User: The target is a GAF domain-containing protein from Bacillaceae.

Target sequence: MDKSNLLDELRLEIGLVRDQVETLSSFYIGITRKFANLMQDRWSSVAIYETTSNAFIMKVCAGPCYLERLIPFGESILSTVAIRGELLFQEEANLQKVFLPFYKDHHLLGIITGHIPKESYEITEEDFSFVKEVGRFIEVQHEIFYPSNYRG

Starting binder: MSEEEKEKMEFLIMLLENVKENMKTAINQIKKAESAERVEKILERAKEAAKASFDNMIKYAKQ

Computed backbone of the complex, before any changes:
Amino acid sequence: MDKSNLLDELRLEIGLVRDQVETLSSFYIGITRKFANLMQDRWSSVAIYETTSNAFIMKVCAGPCYLERLIPFGESILSTVAIRGELLFQEEANLQKVFLPFYKDHHLLGIITGHIPKESYEITEEDFSFVKEVGRFIEVQHEIFYPSNYRG
Amino acid sequence: MSEEEKEKMEFLIMLLENVKENMKTAINQIKKAESAERVEKILERAKEAAKASFDNMIKYAKQ
Repeated sequence: MDKSNLLDELRLEIGLVRDQVETLSSFYIGITRKFANLMQDRWSSVAIYETTSNAFIMKVCAGPCYLERLIPFGESILSTVAIRGELLFQEEANLQKVFLPFYKDHHLLGIITGHIPKESYEITEEDFSFVKEVGRFIEVQHEIFYPSNYRG
Repeated sequence: MSEEEKEKMEFLIMLLENVKENMKTAINQIKKAESAERVEKILERAKEAAKASFDNMIKYAKQ
């Protein structure tokens, strides 16, 4: 499948999750599963971490789950992403890794993580743009579930 | 059972369901494989994915 067509299909499928869920947790589950399902033949994994006062806690993982559920603040790649405040791309051995922070009112809500084997898919600027779109979509959906004028 | 214990169990079940989906992927790829070498590669990848997931599940269950 052509990359442009694949990403367009992902946009459609992720957009449909919004209409099918009533909680943030179900939304996170839905979007990670849609991503993993469409990238299934490429053995990708997708996880979403939420930020707490002292650690990143994995809320969902779809695909092969290589990462730990609880990652304390410190020298981890997630802490690096939190400090930089922007998408981070990292290649190691046979994996391509993408990390995208997402926010509410300048506060880090969480981080989308993606891992995909190098031989199964080449990550390019088109993919970076797509992941940023997903991040913005999550931020909008979070605002719908938890409007800024209330959290209570 | 406490809410924390329920959440822990639900997360572990989610990870087990991911392993199940990964095995479905491996089966589908094996059905389409054109050589024994490709089948071996698929099995090695499926084994590695499952091992990582189970190691994480067991670690979390002990917590």

Expert: None of these binders has been made or tested, so every structure and outcome here is a prediction.

User: Does binding rise with tryptophan in place of the binder's Phe11, leucine in place of Asn22 and glycine in place of Ala49?

Expert: Yes, predicted binding rises. Trp11 keeps phenylalanine's contacts with target Met58 and Arg69, and its larger ring also reaches Lys59 and Val60. Leu22 lies against target Trp43 and Pro64, as asparagine does, and may suit those nonpolar rings better. Gly49 gives up alanine's packing on the same pair. No replacement can be credited alone, and all three carry forward.

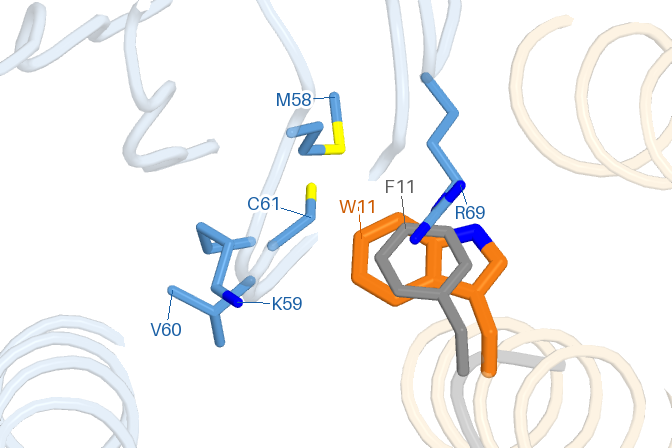
Tryptophan (orange) in place of Phe11 (gray), with target Met58, Lys59, Val60, Cys61 and Arg69 in blue. Each close-up shows one of several predicted models, with close polar atoms joined by dashes; a bond that most other predictions lack is treated as absent in the text.

User: Would glutamine in place of Leu15 hurt this new design's grip?

Expert: Yes, it is predicted to weaken binding greatly. Glutamine still meets target Cys65, but binder Leu22 and Thr25 lose target Trp43, and binder Gln29 loses its hydrogen bond to the backbone of target Asp41. A polar amide may sit poorly here and unsettle the rest of the first helix. Leu15 stays.

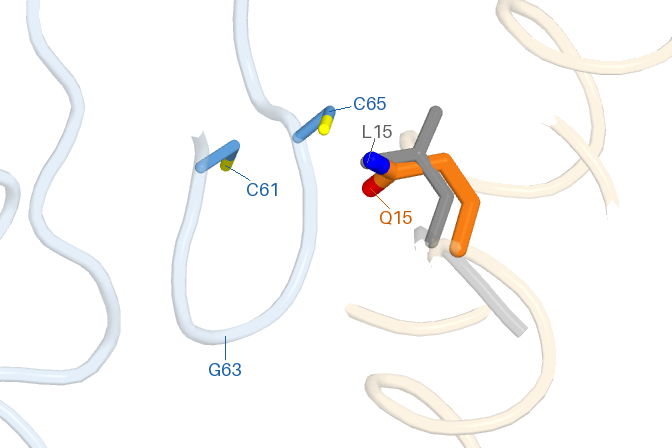
Glutamine in place of Leu15, beside target Cys61, Gly63 and Cys65.

User: Is binding lower or higher with leucine in place of Glu7, glutamine in place of Asn18 and isoleucine in place of Thr25?

Expert: Far lower, by prediction, and the candidate has no reliable bound arrangement. In the best design so far, Glu7 only grazes target Arg69, Asn18 hydrogen-bonds to the backbone of target Cys61 and Gly63, and Thr25 rests on target Gln40 and Trp43. Lengthening residue 18 could spoil those bonds, though the three effects cannot be separated. None is kept.

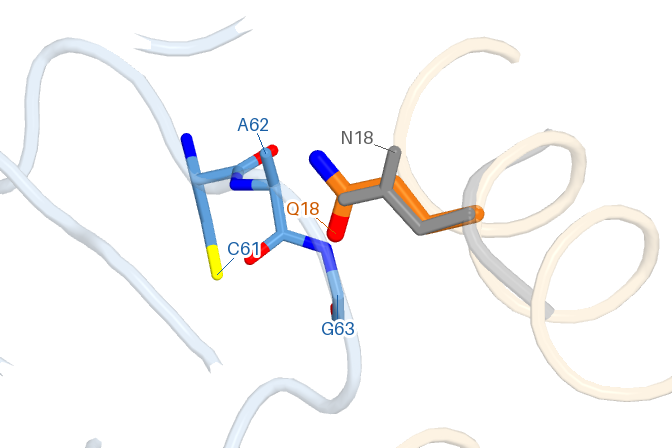
Glutamine in place of Asn18, laid onto the earlier design's pose near target Cys61, Ala62 and Gly63.

User: Does aspartate in place of Leu15 make the binder stickier?

Expert: No, it is expected to be much less sticky. Leucine packs against target Cys65, whereas this candidate cannot be placed with confidence. Partly burying a charge is probably costly, which fits the poor result with polar glutamine. Leucine is retained.

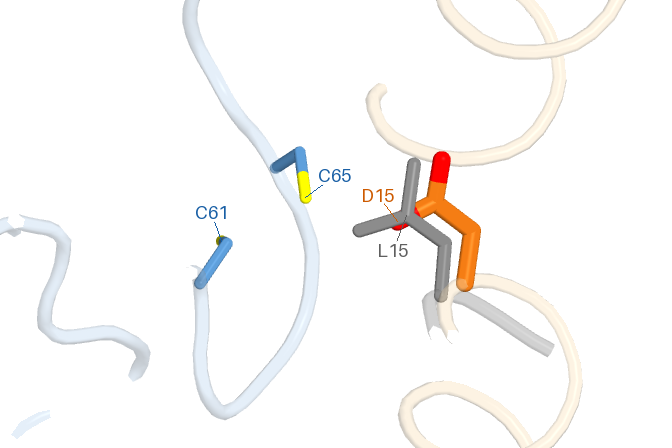
Aspartate in place of Leu15, with target Cys61 and Cys65.

User: Would you expect tyrosine in place of Gly49 to destabilise the complex?

Expert: Yes, the modelled complex is severely destabilised, with no dependable pose. Gly49, on the second helix, just brushes target Pro64 and Tyr66. That light contact may mean the helix passes too close to leave room for an aromatic ring. Glycine stays.

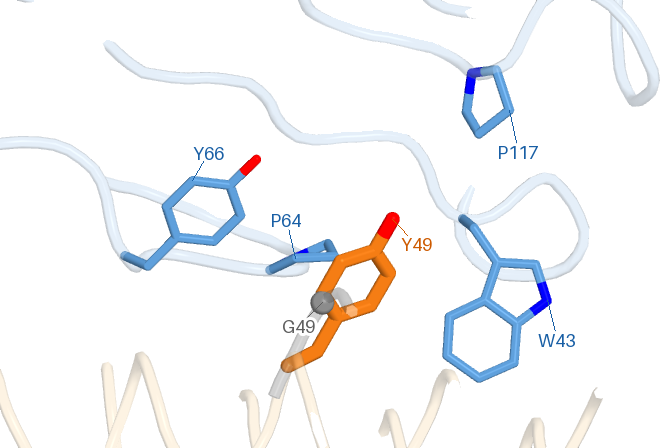
Tyrosine in place of Gly49, with target Trp43, Pro64, Tyr66 and Pro117.

User: Is binding impaired by leucine in place of Ala36?

Expert: Not at all; predicted binding is enhanced. Neither residue makes lasting contact with the target from this spot on the second helix, and elsewhere binder Asn18 merely stops packing against target Ala62. The contacts do not explain the gain. Leu36 joins the best design so far.

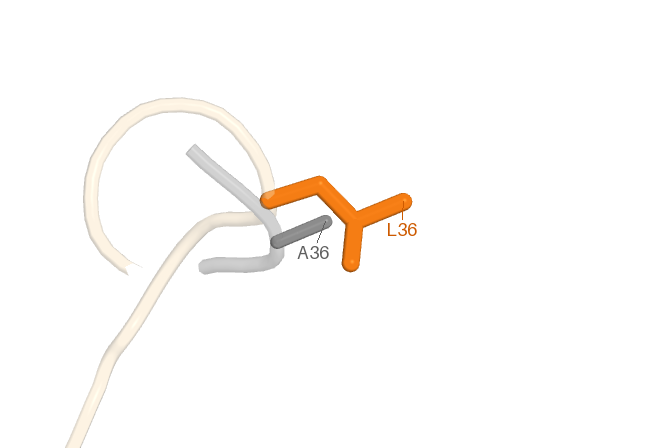
Leucine in place of Ala36, with no target residue near enough to draw.

User: Does binding rise with leucine in place of Thr25, glutamate in place of Arg45 and tyrosine in place of Gly49?

Expert: No, predicted binding falls steeply, and no trustworthy pose emerges. In the best design so far, Thr25 hydrogen-bonds to target Gln40, and Arg45 forms a salt bridge with target Glu119, where glutamate would face a like charge. However, Tyr49 is already very damaging alone, so this says little about the other two. All are dropped.

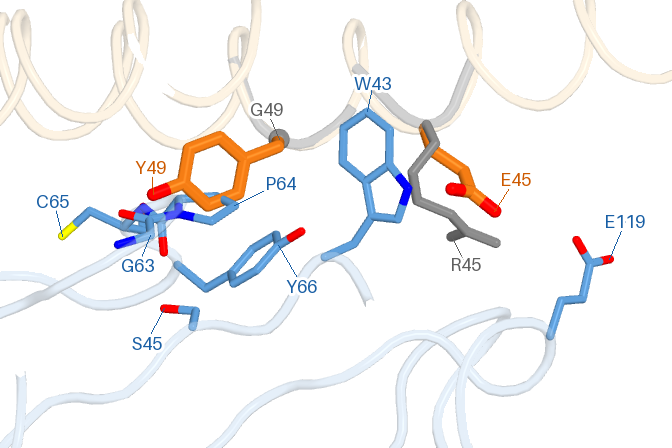
Glutamate in place of Arg45 and tyrosine in place of Gly49, laid onto the earlier pose near target Trp43, Pro64, Tyr66 and Glu119.

User: With Leu36 now present, would glutamine in place of Leu15 hurt the binder's grip?

Expert: Yes, it is again predicted to weaken binding. Gln15 keeps the contact with target Cys65, but binder Leu22 and Thr25 once more come away from target Trp43. Binder Gln29 trades its bond to the backbone of target Asp41 for one to the side chain. The repeated losses suggest that Leu15, which stays, helps seat the whole helix.

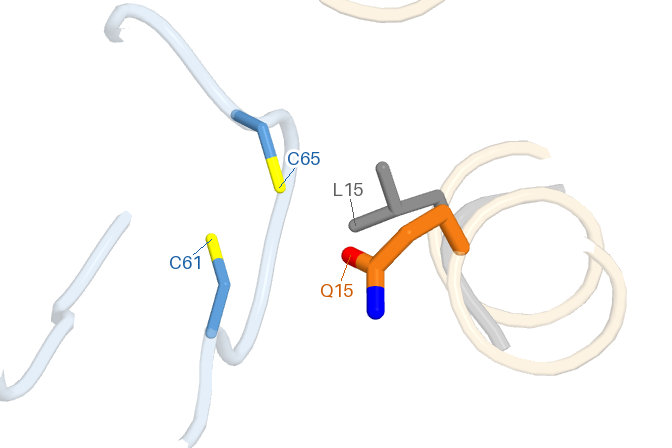
Glutamine in place of Leu15, beside target Cys61 and Cys65.

User: Is binding lower or higher with phenylalanine in place of Trp11, glutamate in place of Met14 and isoleucine in place of Leu22?

Expert: Much lower in the prediction, and the binder shifts. Phe11 lacks tryptophan's contact with target Val60. Where Met14 only skims target Cys61, Glu14 meets target Ile29 and forms a salt bridge with target Arg33. Ile22 touches target Gly63 and Pro64 but leaves Trp43, as does binder Thr25, while binder Leu15 loses target Cys65. New polar contacts apparently cannot repay the lost packing, though no single replacement can be blamed. None carries forward.

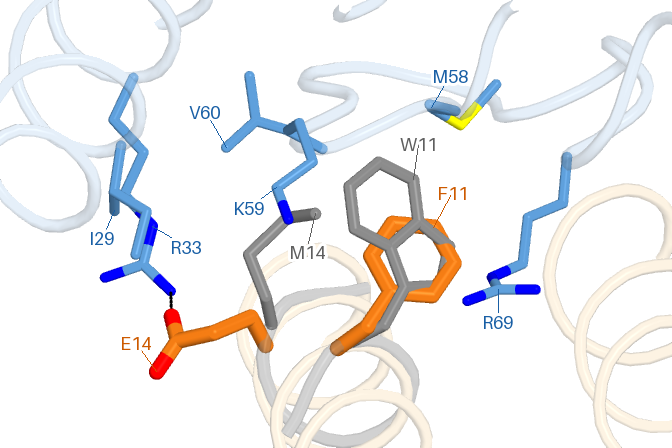
Phenylalanine in place of Trp11 and glutamate in place of Met14, with the old binder laid onto the new pose near target Ile29, Arg33, Met58, Val60 and Arg69.

User: Does alanine in place of Glu48 make the binder stickier?

Expert: No, it is predicted to be less sticky. Glu48 has only a glancing contact with target Tyr66 and Asn94, and alanine has no steady contact. So small a change does not clearly explain the loss, though a polar group may suit this edge of the site. Glu48 remains.

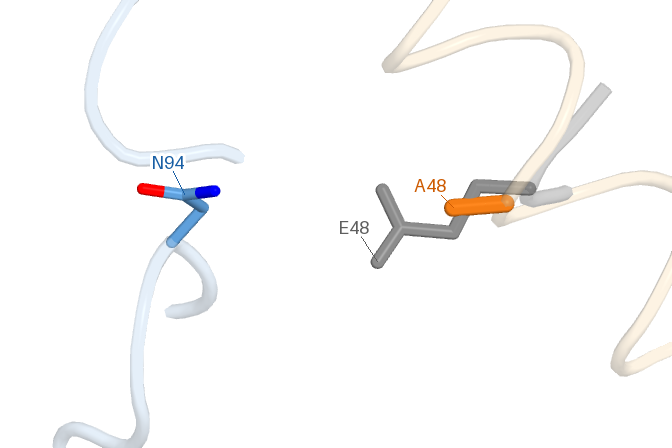
Alanine in place of Glu48, near target Asn94.

User: Would you expect leucine in place of Arg45 to destabilise the complex?

Expert: No, the complex is predicted to be stabilised. Arginine lies against target Trp43 and Pro117 and forms a salt bridge with Glu119. Leucine gives up the bridge but packs against all three. Elsewhere, binder Leu15 gains target Cys61 and binder Asn18 settles against Gly63, while binder Asn56 loses a bond to the backbone of target Leu67 and its contact with Glu68. Exposed salt bridges often add little because water competes for the charges, so compact nonpolar packing may be worth more here. Leu45 enters the best design so far.

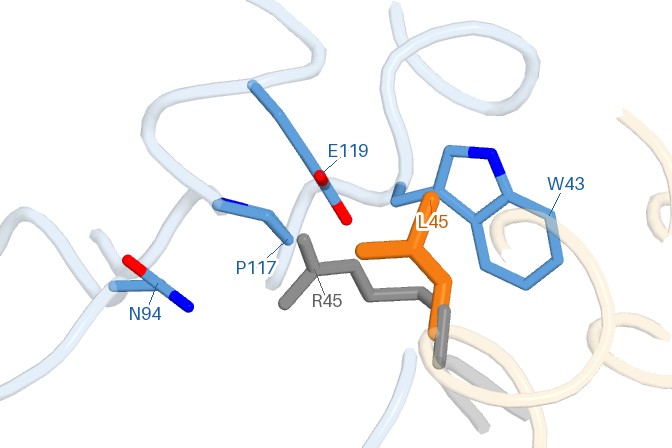
Leucine in place of Arg45, with target Trp43, Asn94, Pro117 and Glu119.

User: Is binding impaired by methionine in place of Gly49?

Expert: Yes, predicted binding is badly impaired, leaving no credible pose. Methionine is flexible and unbranched, yet it fares as poorly as tyrosine. This strengthens the inference that a large side chain cannot fit beside target Pro64 and Tyr66. Gly49 is kept.

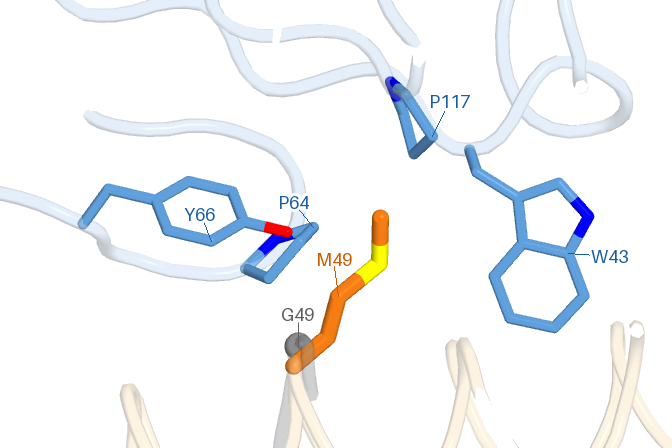
Methionine in place of Gly49, laid onto the earlier pose near target Trp43, Pro64, Tyr66 and Pro117.

User: Does binding rise with threonine in place of Trp11, glutamate in place of Leu45 and methionine in place of Ala52?

Expert: No, computed binding falls sharply, and the binder's placement becomes uncertain. Threonine is probably too small to cover tryptophan's patch on target Met58, Lys59, Val60 and Arg69. Glutamate could repel target Glu119, and methionine could crowd target Tyr66, where Ala52 rests. Any of these might contribute, and the candidate is set aside.

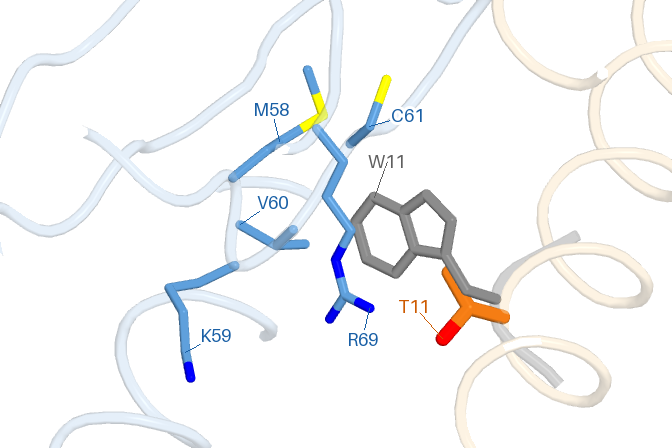
Threonine in place of Trp11, laid onto the earlier pose near target Met58, Lys59, Val60, Cys61 and Arg69.

User: Would phenylalanine in place of Ile42 hurt the binder's grip?

Expert: No, binding is expected to hold about steady. Both side chains lean on target Trp43, suggesting that either hydrophobic shape serves. Binder Glu48 gains a hydrogen bond to target Asn94, without a clear overall benefit. Ile42 stays.

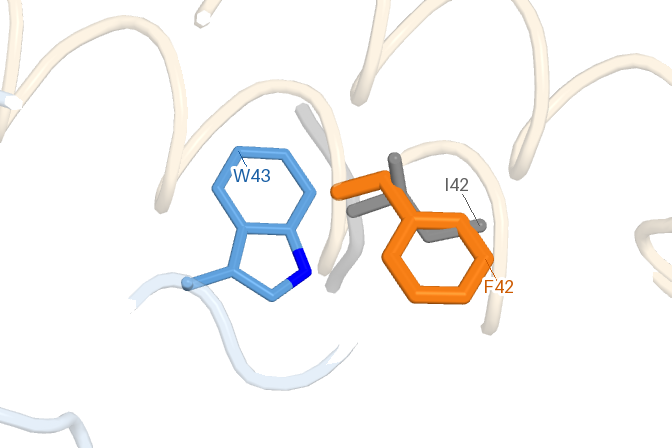
Phenylalanine in place of Ile42, beside target Trp43.

User: Is binding lower or higher with isoleucine in place of Lys41?

Expert: Neither; predicted binding is essentially the same. Both residues scarcely reach target Glu119, so lysine's positive charge seems to contribute little despite the nearby acid. The best design so far keeps Lys41.

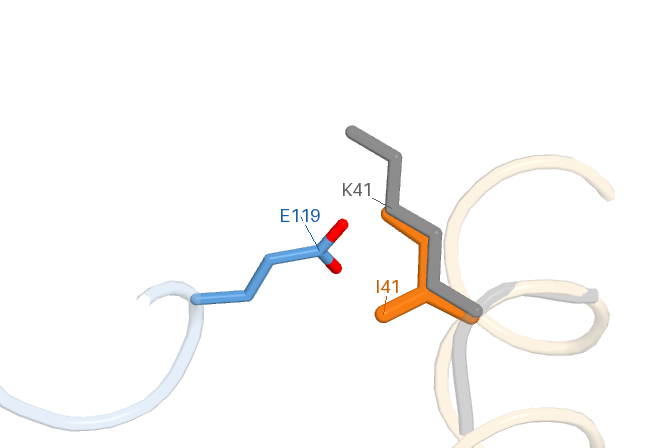
Isoleucine in place of Lys41, near target Glu119.

User: Does tryptophan in place of Leu45 make the binder stickier?

Expert: No, it is modelled as far less sticky. Tryptophan keeps target Pro117, reaches Asp41 and hydrogen-bonds to Ser44, but lacks leucine's contacts with Trp43 and Glu119. Binder Leu22 and Thr25 also lose target Trp43, and binder Leu15 loses Cys61. The bulky ring seems to disrupt the packing around target Trp43, so size probably matters as well as hydrophobicity. Leu45 remains.

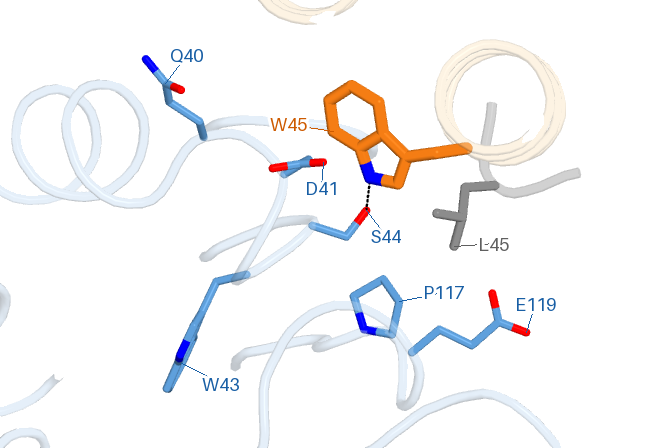
Tryptophan in place of Leu45, with target Asp41, Trp43, Ser44, Pro117 and Glu119.

User: Would you expect valine in place of Ser53 to destabilise the complex?

Expert: Yes, strong destabilisation is predicted. Ser53 hydrogen-bonds to the backbone of target Cys65 through both its own backbone and its side chain. Valine touches target Pro64 but makes neither bond. Binder Leu15 also loses target Cys61, and binder Asn56 loses Leu67. Serine, which stays, probably suits this loop because it is small enough to approach closely and has a hydroxyl to offer.

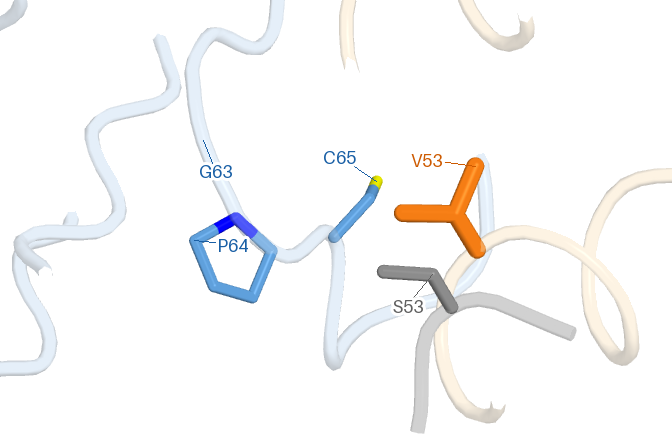
Valine in place of Ser53, beside target Gly63, Pro64 and Cys65.

User: Is binding impaired by tyrosine in place of Ala26?

Expert: Yes, it is heavily impaired in the prediction, with no convincing bound structure. Ala26 sits at the fringe of target Trp43, around which several binder side chains already gather. There may be no space for another ring, and alanine is retained.

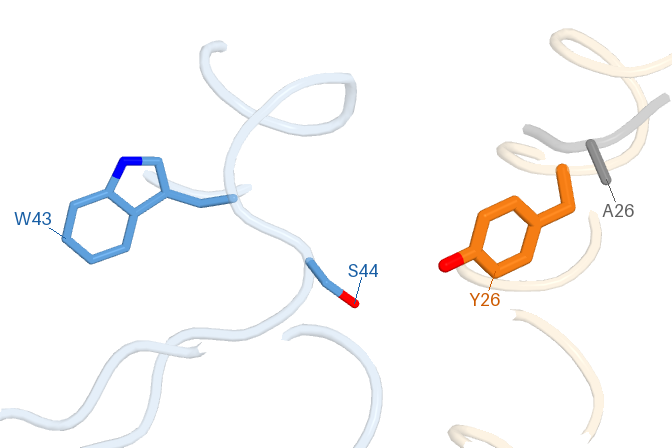
Tyrosine in place of Ala26, with target Trp43 and Ser44.

User: Does binding rise with phenylalanine in place of Leu15, glutamate in place of Ala46 and arginine in place of Lys59?

Expert: No, predicted binding falls a long way, and the binder adopts a different pose. Residue 15 moves from target Cys61 and Cys65 to target Ser26 and Ile29. Residue 46 leaves target Trp43 for a salt bridge with Arg69. Arg59 has no steady partner, whereas lysine pairs with target Glu68. A charge beside Trp43 or extra bulk at position 15 could drive the move, but neither is isolated. None is kept.

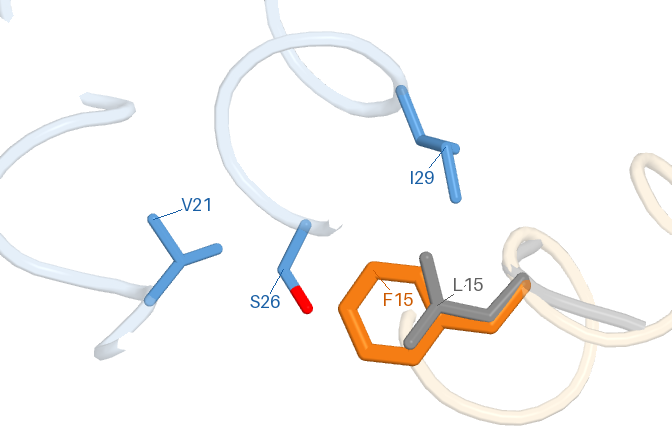
Phenylalanine in place of Leu15, with the old binder laid onto the new pose near target Val21, Ser26 and Ile29.

User: Which design is best overall?

Expert: The one carrying Trp11, Leu22, Leu36, Leu45 and Gly49. It is predicted to bind far better than the starting binder, with a confidently modelled interface.

Its sequence: MSEEEKEKMEWLIMLLENVKELMKTAINQIKKAESLERVEKILELAKEGAKASFDNMIKYAKQ

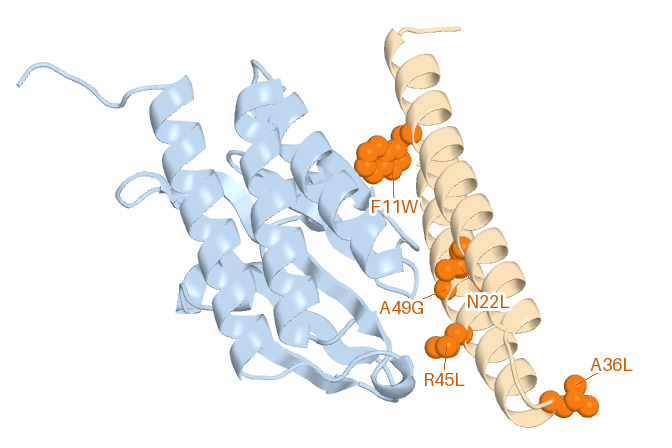
The whole final complex, with the target pale blue, the binder pale orange and side chains that differ from the start as orange spheres.

User: What does this target want from a binder?

Expert: The predictions favour snug, mostly nonpolar packing around target Trp43, supplied by binder Leu22, Thr25, Ile42, Leu45 and Ala46, with Gln29 adding hydrogen bonds. Position 45 prefers leucine to arginine or tryptophan, while position 42 also accepts phenylalanine.

Along the target's stretch from Met58 to Arg69, they favour leucine at binder position 15 and small polar side chains that bond to the target's backbone: Asn18, Ser53 and Asn56, of which only serine is examined alone. Binder Trp11 offers a broad aromatic surface, though its benefit is never isolated. Binder Ala52, Lys59 and Tyr60 complete the interface against target Tyr66, Glu68 and Arg69, respectively. Binder Leu36 and Glu48 are also favoured, for reasons the contacts leave unclear.

The predictions argue against polar residues at binder position 15, large side chains at 26 and 49, and trading Ser53's hydrogen bonds for nonpolar contact. They also disfavour new polar contacts that come at the expense of packing around target Trp43.